Q: The target is thioredoxin-dependent peroxiredoxin: MAKEPKNVTSFTAYPAPDFVLPSSVGGETSSAALKGSWFVLFFYPTDNTPTCTQEACDFSAALPEFEKLGVKLFGISKDSLKDHEKFIQKYGLRMPLLSDVDTSTINAFGSWTEKKLYGRAYMGTDRSTFIVDARGYVRQVWHKVKVKGHIQDVLESLRHLLKT

The starting nanobody, numbered sequentially, is: QVQLQESGGGLVQPGGSLRLSCSASGSVSNILTMGWYRQALGKQRELVANISKSGIENYIDSVKGRFTISRDNAKNMVYLQMNSLKPEDTAVYFCNAYQRSSPRALYLEMYWGQGTQVTVSS

Structure prediction before any mutation:
């Protein structure tokens, strides 16, 4: 049984940052062109690493559920289009992957953050997920995502939000 | 609709060679990946090799060093050169292409050919 999203009624919606990014499926994807559609953006650190691969495969496998809800799905990372091409080829990923090489979109969403590895600090992509409504407003966000169970959390939140 | 047509299958002795070809036609657009899968009798279809638009090649371990995949983007063709063939390579070989279903579609879909039989026996 799915639980109701705990903070949907308390979440203060805000305009998503504008973006225009190259897409793995060709051309560009822009926030302006997405007006009129609900969409989910998932930000991840790096193509072809174990955790990022699991997340991307989980989202790709759940694509039919997003389609049933009428919600578009995109992944975003700082990897190049060529990196994305390899990632898609290897794992059969179905959703577009957007390329943010200069990290400007990752940063605008608040997902370019300080991280630590073996006590050493560095800047990196926070694993995060945003639900954006048809008017371009962020309606839900997860930061520091743990991949296990995440897809179901996103789908539960979407089902609740789409009723309101 | 993307239509895929294979050719080049046949009967060959162990150690022999075959070259498979596949053409994509119809609603072809930006094909990201083309490749070959195979299905032996009573087994599930498995990837053999694929090649990306930019030429990145991927092979399963059992065919590395024996099979070579190549692609002609201008003609929307993919080829599989199969050398040093073994009886365990016997299968129906399917061409596949990975592209959007239409220019307006958001997501990628896999398209399949009808398959071509490869039989390796003495």
């Amino acid at each position: 049984m799915a639980k109701e999203p705990k903070n949907v009624t308390s979440f203060t919606a805000y305009p998503a940052p504008d973006f225009v990014l190259p897409s793995s499926v060709g051309g560009e994807t822009s926030s302006a062109a997405l007006k009129g559609s609900w969409f989910v953006l998932f930000f991840y650190p790096t193509d072809n690493t174990p955790t990022c691969t699991q997340e991307a495969c989980d989202f790709s496998a759940a694509l039919p559920e997003f389609e049933k809800l009428g919600v578009k799905l995109f992944g975003i990372s700082k990897d190049s289009l060529k990196d994305h091409e390899k990632f898609i080829q290897k794992y059969g990923l179905r959703m577009p992957l957007l390329s943010d090489v200069d990290t400007s979109t990752i940063n605008a969403f608040g997902s370019w953050t300080e991280k630590k590895l073996y006590g050493r600090a560095y800047m990196g992509t926070d694993r995060s997920t945003f639900i954006v409504d048809a008017r371009g407003y962020v309606r839900q966000v997860w930061h520091k995502v743990k991949v296990k169970g995440h897809i179901q959390d996103v789908l539960e939140s979407l089902r609740h939000l789409l009723k309101t | 609709q993307v239509q895929l047509q294979e050719s080049g299958g046949g009967l060959v002795q162990p150690g022999g060679s075959l070259r498979l070809s596949c053409s994509a036609s119809g609603s072809v657009s930006n094909i990201l990946t083309m490749g070959w899968y195979r299905q032996a009798l009573g087994k599930q279809r498995e990837l053999v090799a694929n090649i990306s638009k930019s030429g990145i090649e991927n092979y399963i371990d059992s065919v590395k060093g024996r099979f070579t995949i190549s692609r002609d983007n201008a003609k929307n063709m993919v080829y599989l050169q199969m050398n040093s063939l073994k009886p365990e390579d016997t299968a129906v070989y399917f061409c596949n292409a990975y592209q959007r279903s239409s220019p307006r579609a958001l997501y990628l879909e896999m398209y399949w050919g009808q398959g071509t039989q490869v039989t390796v026996s003495s």

A: Every structure and outcome here is a model's prediction, not a laboratory measurement.

Q: What do Y to W at position 98 and Y to V at position 107 do to the interaction?

A: They greatly loosen it in the prediction, leaving no reliable pose. Both tyrosines sit in CDR3. Y98 hydrogen-bonds to the target's G92 and L93 backbone, while Y107 lies against target L63, E67 and R94 to P96 and bonds to the L73 backbone. Either replacement could be responsible.

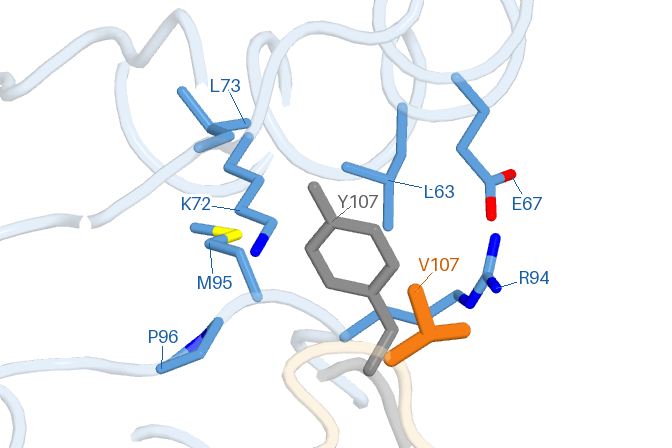
Y to V at position 107, overlaid on the earlier pose near L63 and P96, with the old side chain gray, the new orange and target residues blue. These views use one predicted model apiece and draw its polar contacts as dashes; only those that persist from model to model count as bonds in the text.

Q: How would Y to S at position 98 and R to N at position 100 affect binding?

A: They would be expected to weaken it. Serine seems too short to reach tyrosine's partners, and N100 only grazes target V25, where arginine rested. The binder's K53 and S54 also lose hydrogen bonds to target E85.

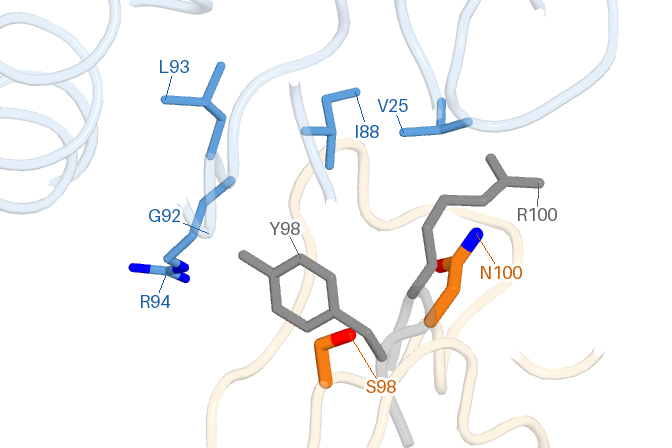
Y to S at position 98 and R to N at position 100, with target V25, G92 and L93.

Q: With R to K at position 100 and Y to V at position 107, is affinity lost or gained?

A: Predicted affinity falls. Lysine still meets target V25, but valine keeps only L63 of tyrosine's broad patch. The binder's E109 also ends up near target E67, where like charges may repel.

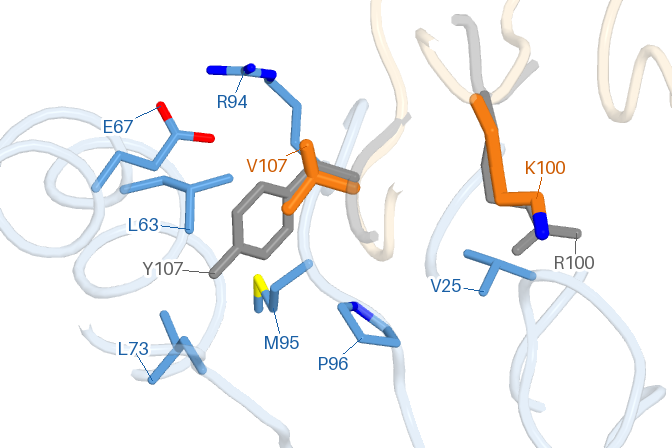
R to K at position 100 and Y to V at position 107, with target V25, L63 and E67.

Q: Say we make S to K at position 52 and Y to W at position 98. Gain, loss or no real change?

A: A large predicted loss, with no dependable placement. S52, in CDR2, hydrogen-bonds to target E85. Lysine complements that charge but may be too long, and tryptophan lacks Y98's hydroxyl.

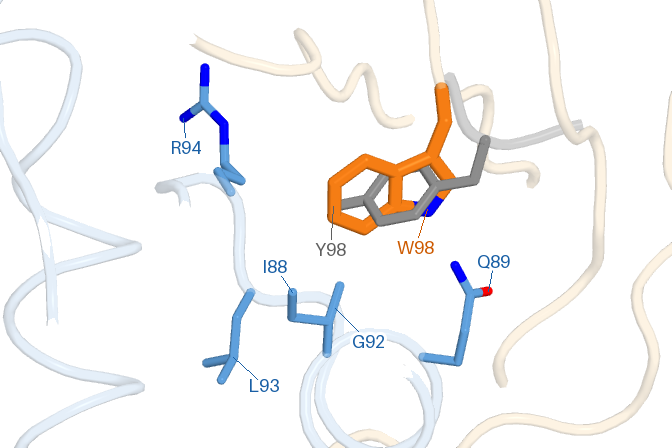
Y to W at position 98, with target I88, G92 and L93.

Q: What do L to Y at position 32 and N to Q at position 50 do?

A: They loosen the modelled interaction sharply, and no convincing complex forms. L32, in CDR1, only brushes the target, whereas N50, in CDR2, hydrogen-bonds to target Q89. A longer amide could misalign that bonding, or tyrosine could crowd the edge.

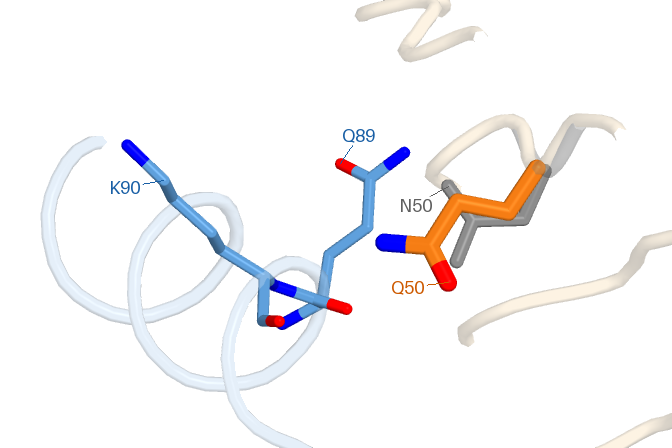
N to Q at position 50, overlaid on the earlier pose beside target Q89 and K90.

Q: How about L to G at position 106 and Y to R at position 107?

A: They would weaken predicted binding greatly, leaving the pose uncertain. Glycine removes the side chain resting on target K72, F74 and P96, and arginine brings charge to a largely hydrophobic patch.

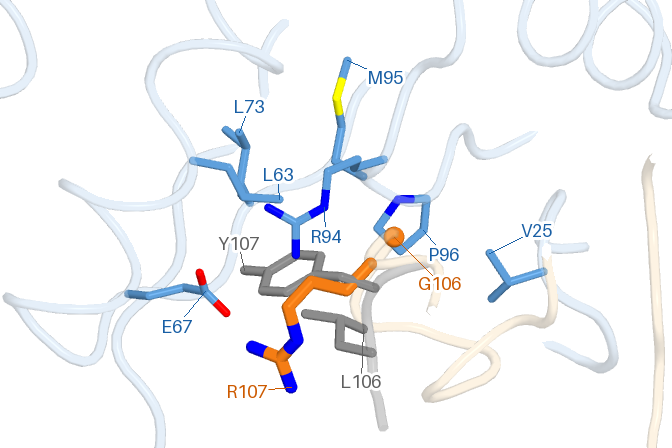
L to G at position 106 and Y to R at position 107, overlaid on the earlier pose near target L63 and P96.

Q: Does S to R at position 52 with I to M at position 56 lose or gain affinity?

A: It loses much predicted affinity and has no reliable pose. I56 normally lies against target K82 and K86. Arginine, like lysine, may overfill serine's place, though neither is tested alone.

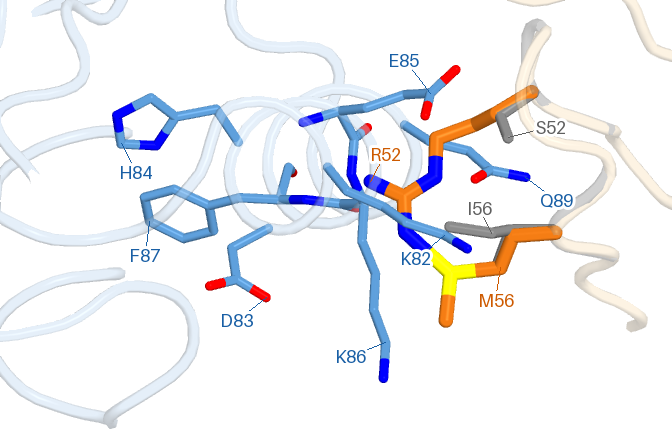
S to R at position 52 and I to M at position 56, overlaid on the earlier pose near target K82, E85 and K86.

Q: Suppose E to A at position 57 and Y to F at position 107. Gain or loss?

A: A large computed loss, without a trustworthy pose. E57 hardly meets target Q89. Phenylalanine lacks the hydroxyl that presumably bonds to target L73, but the V107 and K100 candidate stays docked without it, so that explanation is incomplete.

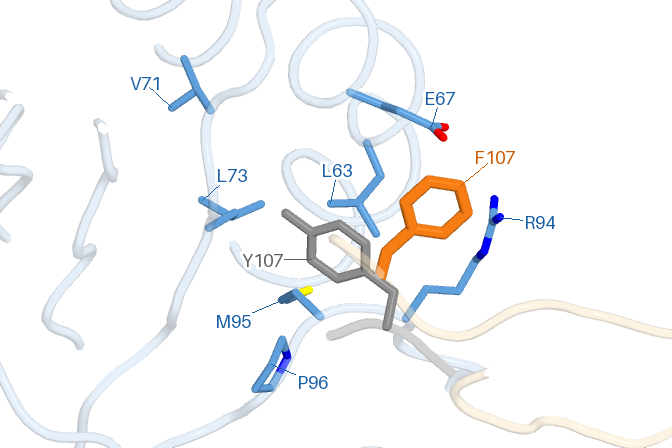
Y to F at position 107, with target L63, E67 and L73.

Q: What does I to F at position 51 do?

A: It tightens the predicted interaction, and this candidate becomes the reference. Either side chain only skims target Q89, but the binder's T33 and N58 now settle against that glutamine. The ring may act indirectly, by adjusting the loops.

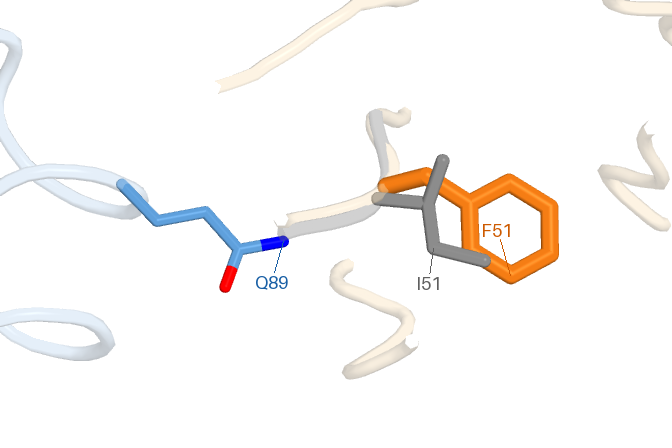
I to F at position 51, with target Q89.

Q: How would Y to K at position 98 and L to P at position 108 affect binding?

A: They would be expected to weaken it severely, and no firm pose emerges. L108 pairs its backbone with target R94, and proline has no amide hydrogen to offer. Lysine also replaces Y98's ring with a positive charge near that arginine.

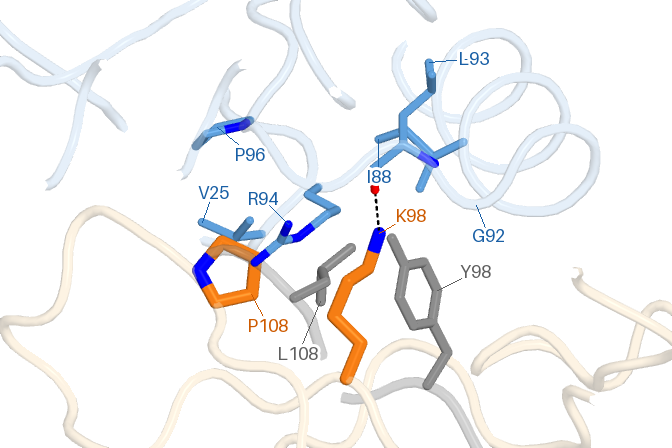
Y to K at position 98 and L to P at position 108, with target G92, L93 and R94.

Q: With N to Y at position 58 and E to N at position 109, does affinity fall or rise?

A: Predicted affinity rises, and both changes enter the reference. Y58 spans target Q89 and K90, where asparagine reached only Q89. N109 gives up a salt bridge to target R94, while binder L32 and M110 gain contact with V25 and R94 respectively. The broader packing may outweigh the lost bridge.

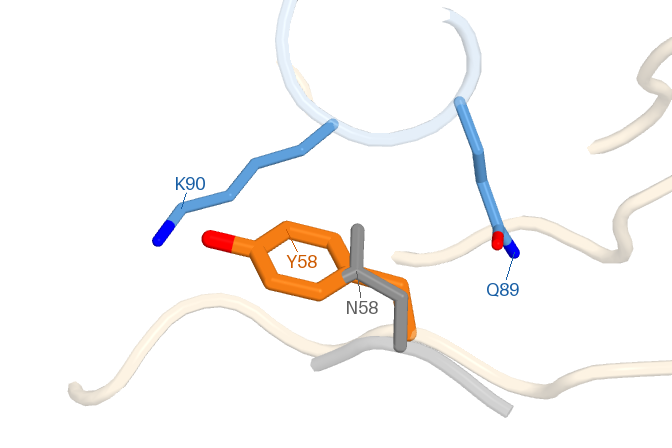
N to Y at position 58, with target Q89 and K90.

Q: Say we make Y to H at position 98 and R to V at position 100. Gain or loss?

A: A predicted loss. Histidine keeps target G92 and bonds to the L93 backbone but leaves R94. Valine touches target V25 without arginine's hydrogen bond. The binder's L106 and Y107 also shed contacts, suggesting that CDR3 sits less snugly.

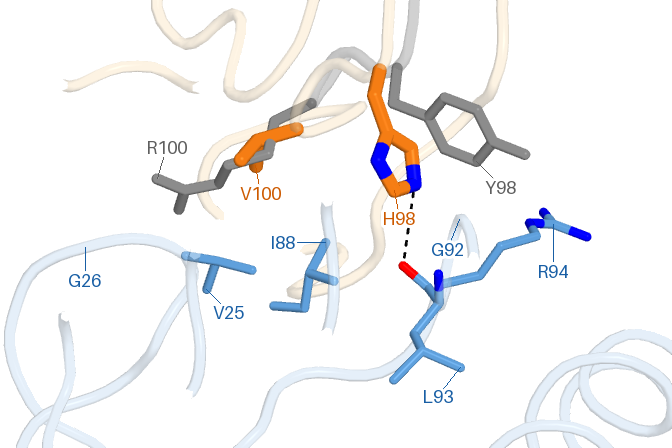
Y to H at position 98 and R to V at position 100, with target V25, G92 and L93.

Q: What do S to P at position 52 and N to P at position 109 do?

A: They loosen the modelled interaction drastically, with no credible pose. Proline cannot reproduce serine's hydrogen bond to target E85. N109 has little contact to lose, but either proline could distort its loop.

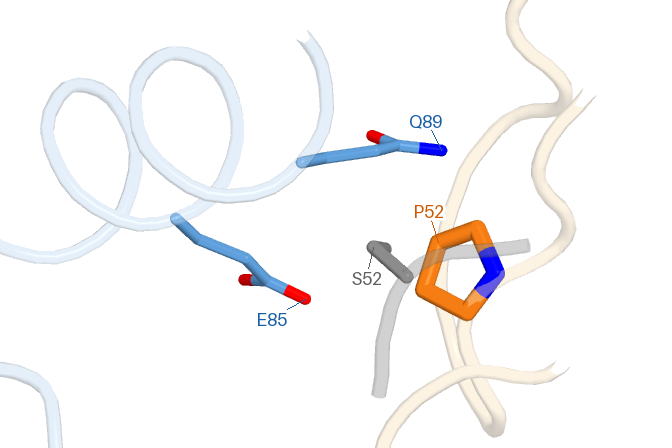
S to P at position 52, overlaid on the earlier pose beside target E85 and Q89.

Q: How would F to Y at position 51 affect binding?

A: It would weaken predicted binding greatly, leaving no reliable placement. F51 scarcely meets target Q89, so contacts do not explain this. Perhaps the added hydroxyl fits poorly within the nanobody.

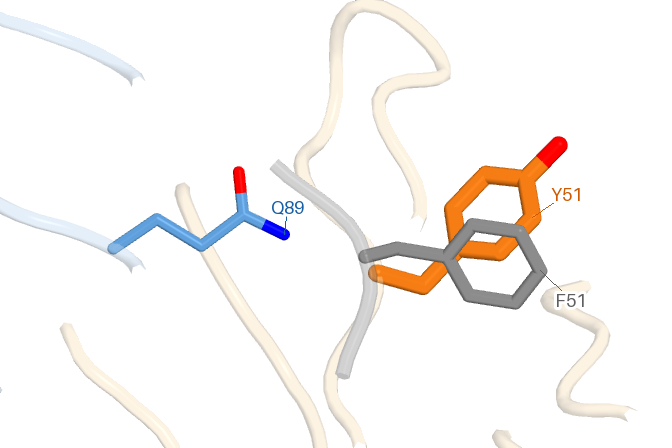
F to Y at position 51, with target Q89.

Q: Does R to L at position 100 with M to P at position 110 lose or gain affinity?

A: It gains predicted affinity and becomes the reference. Leucine offers hydrophobic contact to target V25, though arginine's backbone hydrogen bond goes, and P110 largely withdraws from target R94. The contacts show no obvious gain; leucine's fit or a stiffer CDR3 might account for it.

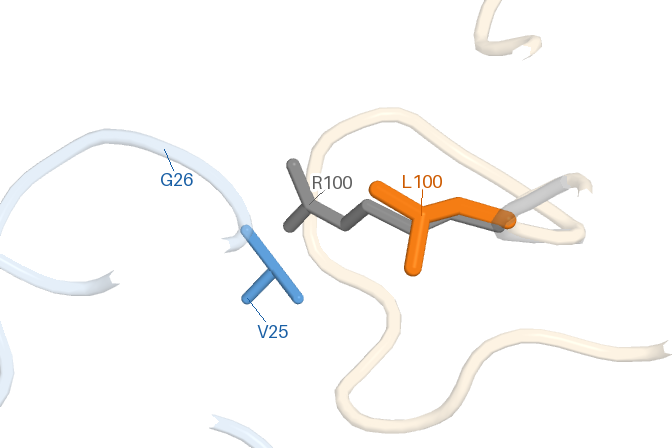
R to L at position 100, with target V25 and G26.

Q: Suppose F to Y at position 51 and S to Q at position 54. Gain or loss?

A: A large predicted loss. The pose moves, neither new residue holds a lasting contact, and S54's hydrogen bonds to target E85 disappear. Y51 is harmful alone, so glutamine's share is unclear.

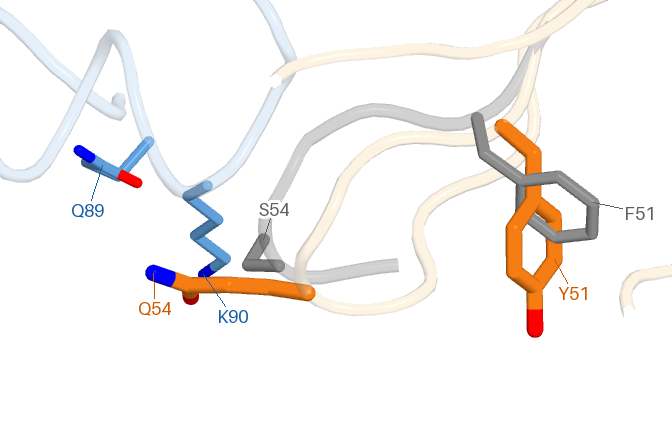
F to Y at position 51 and S to Q at position 54, with the old binder overlaid on the new pose near target Q89 and K90.

Q: What do T to V at position 33 and F to V at position 51 do?

A: They loosen the predicted interaction considerably. V33 still touches target Q89 and V51 still skims it, but binder N50 and S54 lose backbone hydrogen bonds to Q89 and E85 respectively. CDR2 may have lost support.

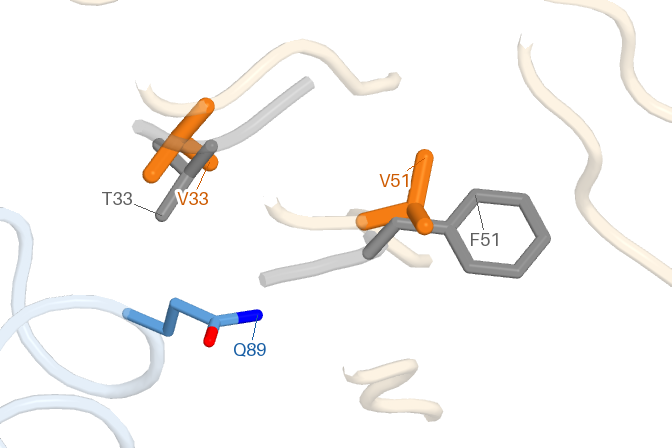
T to V at position 33 and F to V at position 51, with target Q89.

Q: Which design comes out best?

A: The one carrying F51, Y58, L100, N109 and P110. It is predicted to bind far better than the start, with a confidently modelled interface: QVQLQESGGGLVQPGGSLRLSCSASGSVSNILTMGWYRQALGKQRELVANFSKSGIEYYIDSVKGRFTISRDNAKNMVYLQMNSLKPEDTAVYFCNAYQLSSPRALYLNPYWGQGTQVTVSS

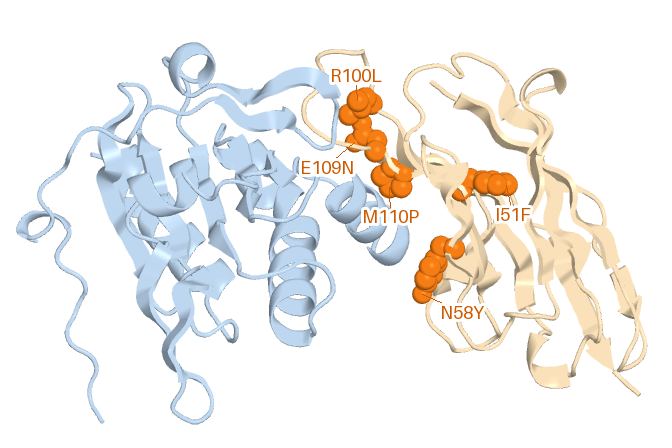
The final complex, target pale blue and binder pale orange, with changed side chains as orange spheres.

Q: What does this target want from a binder?

A: Along the target helix from K82 to K90, the predictions favor compact polar residues, N50, S52 and S54, bonding to Q89 and E85, flanked by I56 and aromatic Y58. They favor phenylalanine at binder position 51, probably as loop support.

In CDR3, they favor Y98 against target G92, L100 against V25, L106 and Y107 over the largely hydrophobic patch around L63, F74 and P96, and an L108 backbone free to bond with R94. The salt bridge to R94 appears dispensable.

They disfavor tyrosine at binder position 51, long residues at 52, proline at 52 or 108, and replacing Y98 or Y107. Only the first of these is isolated; the rest are inferred from paired changes.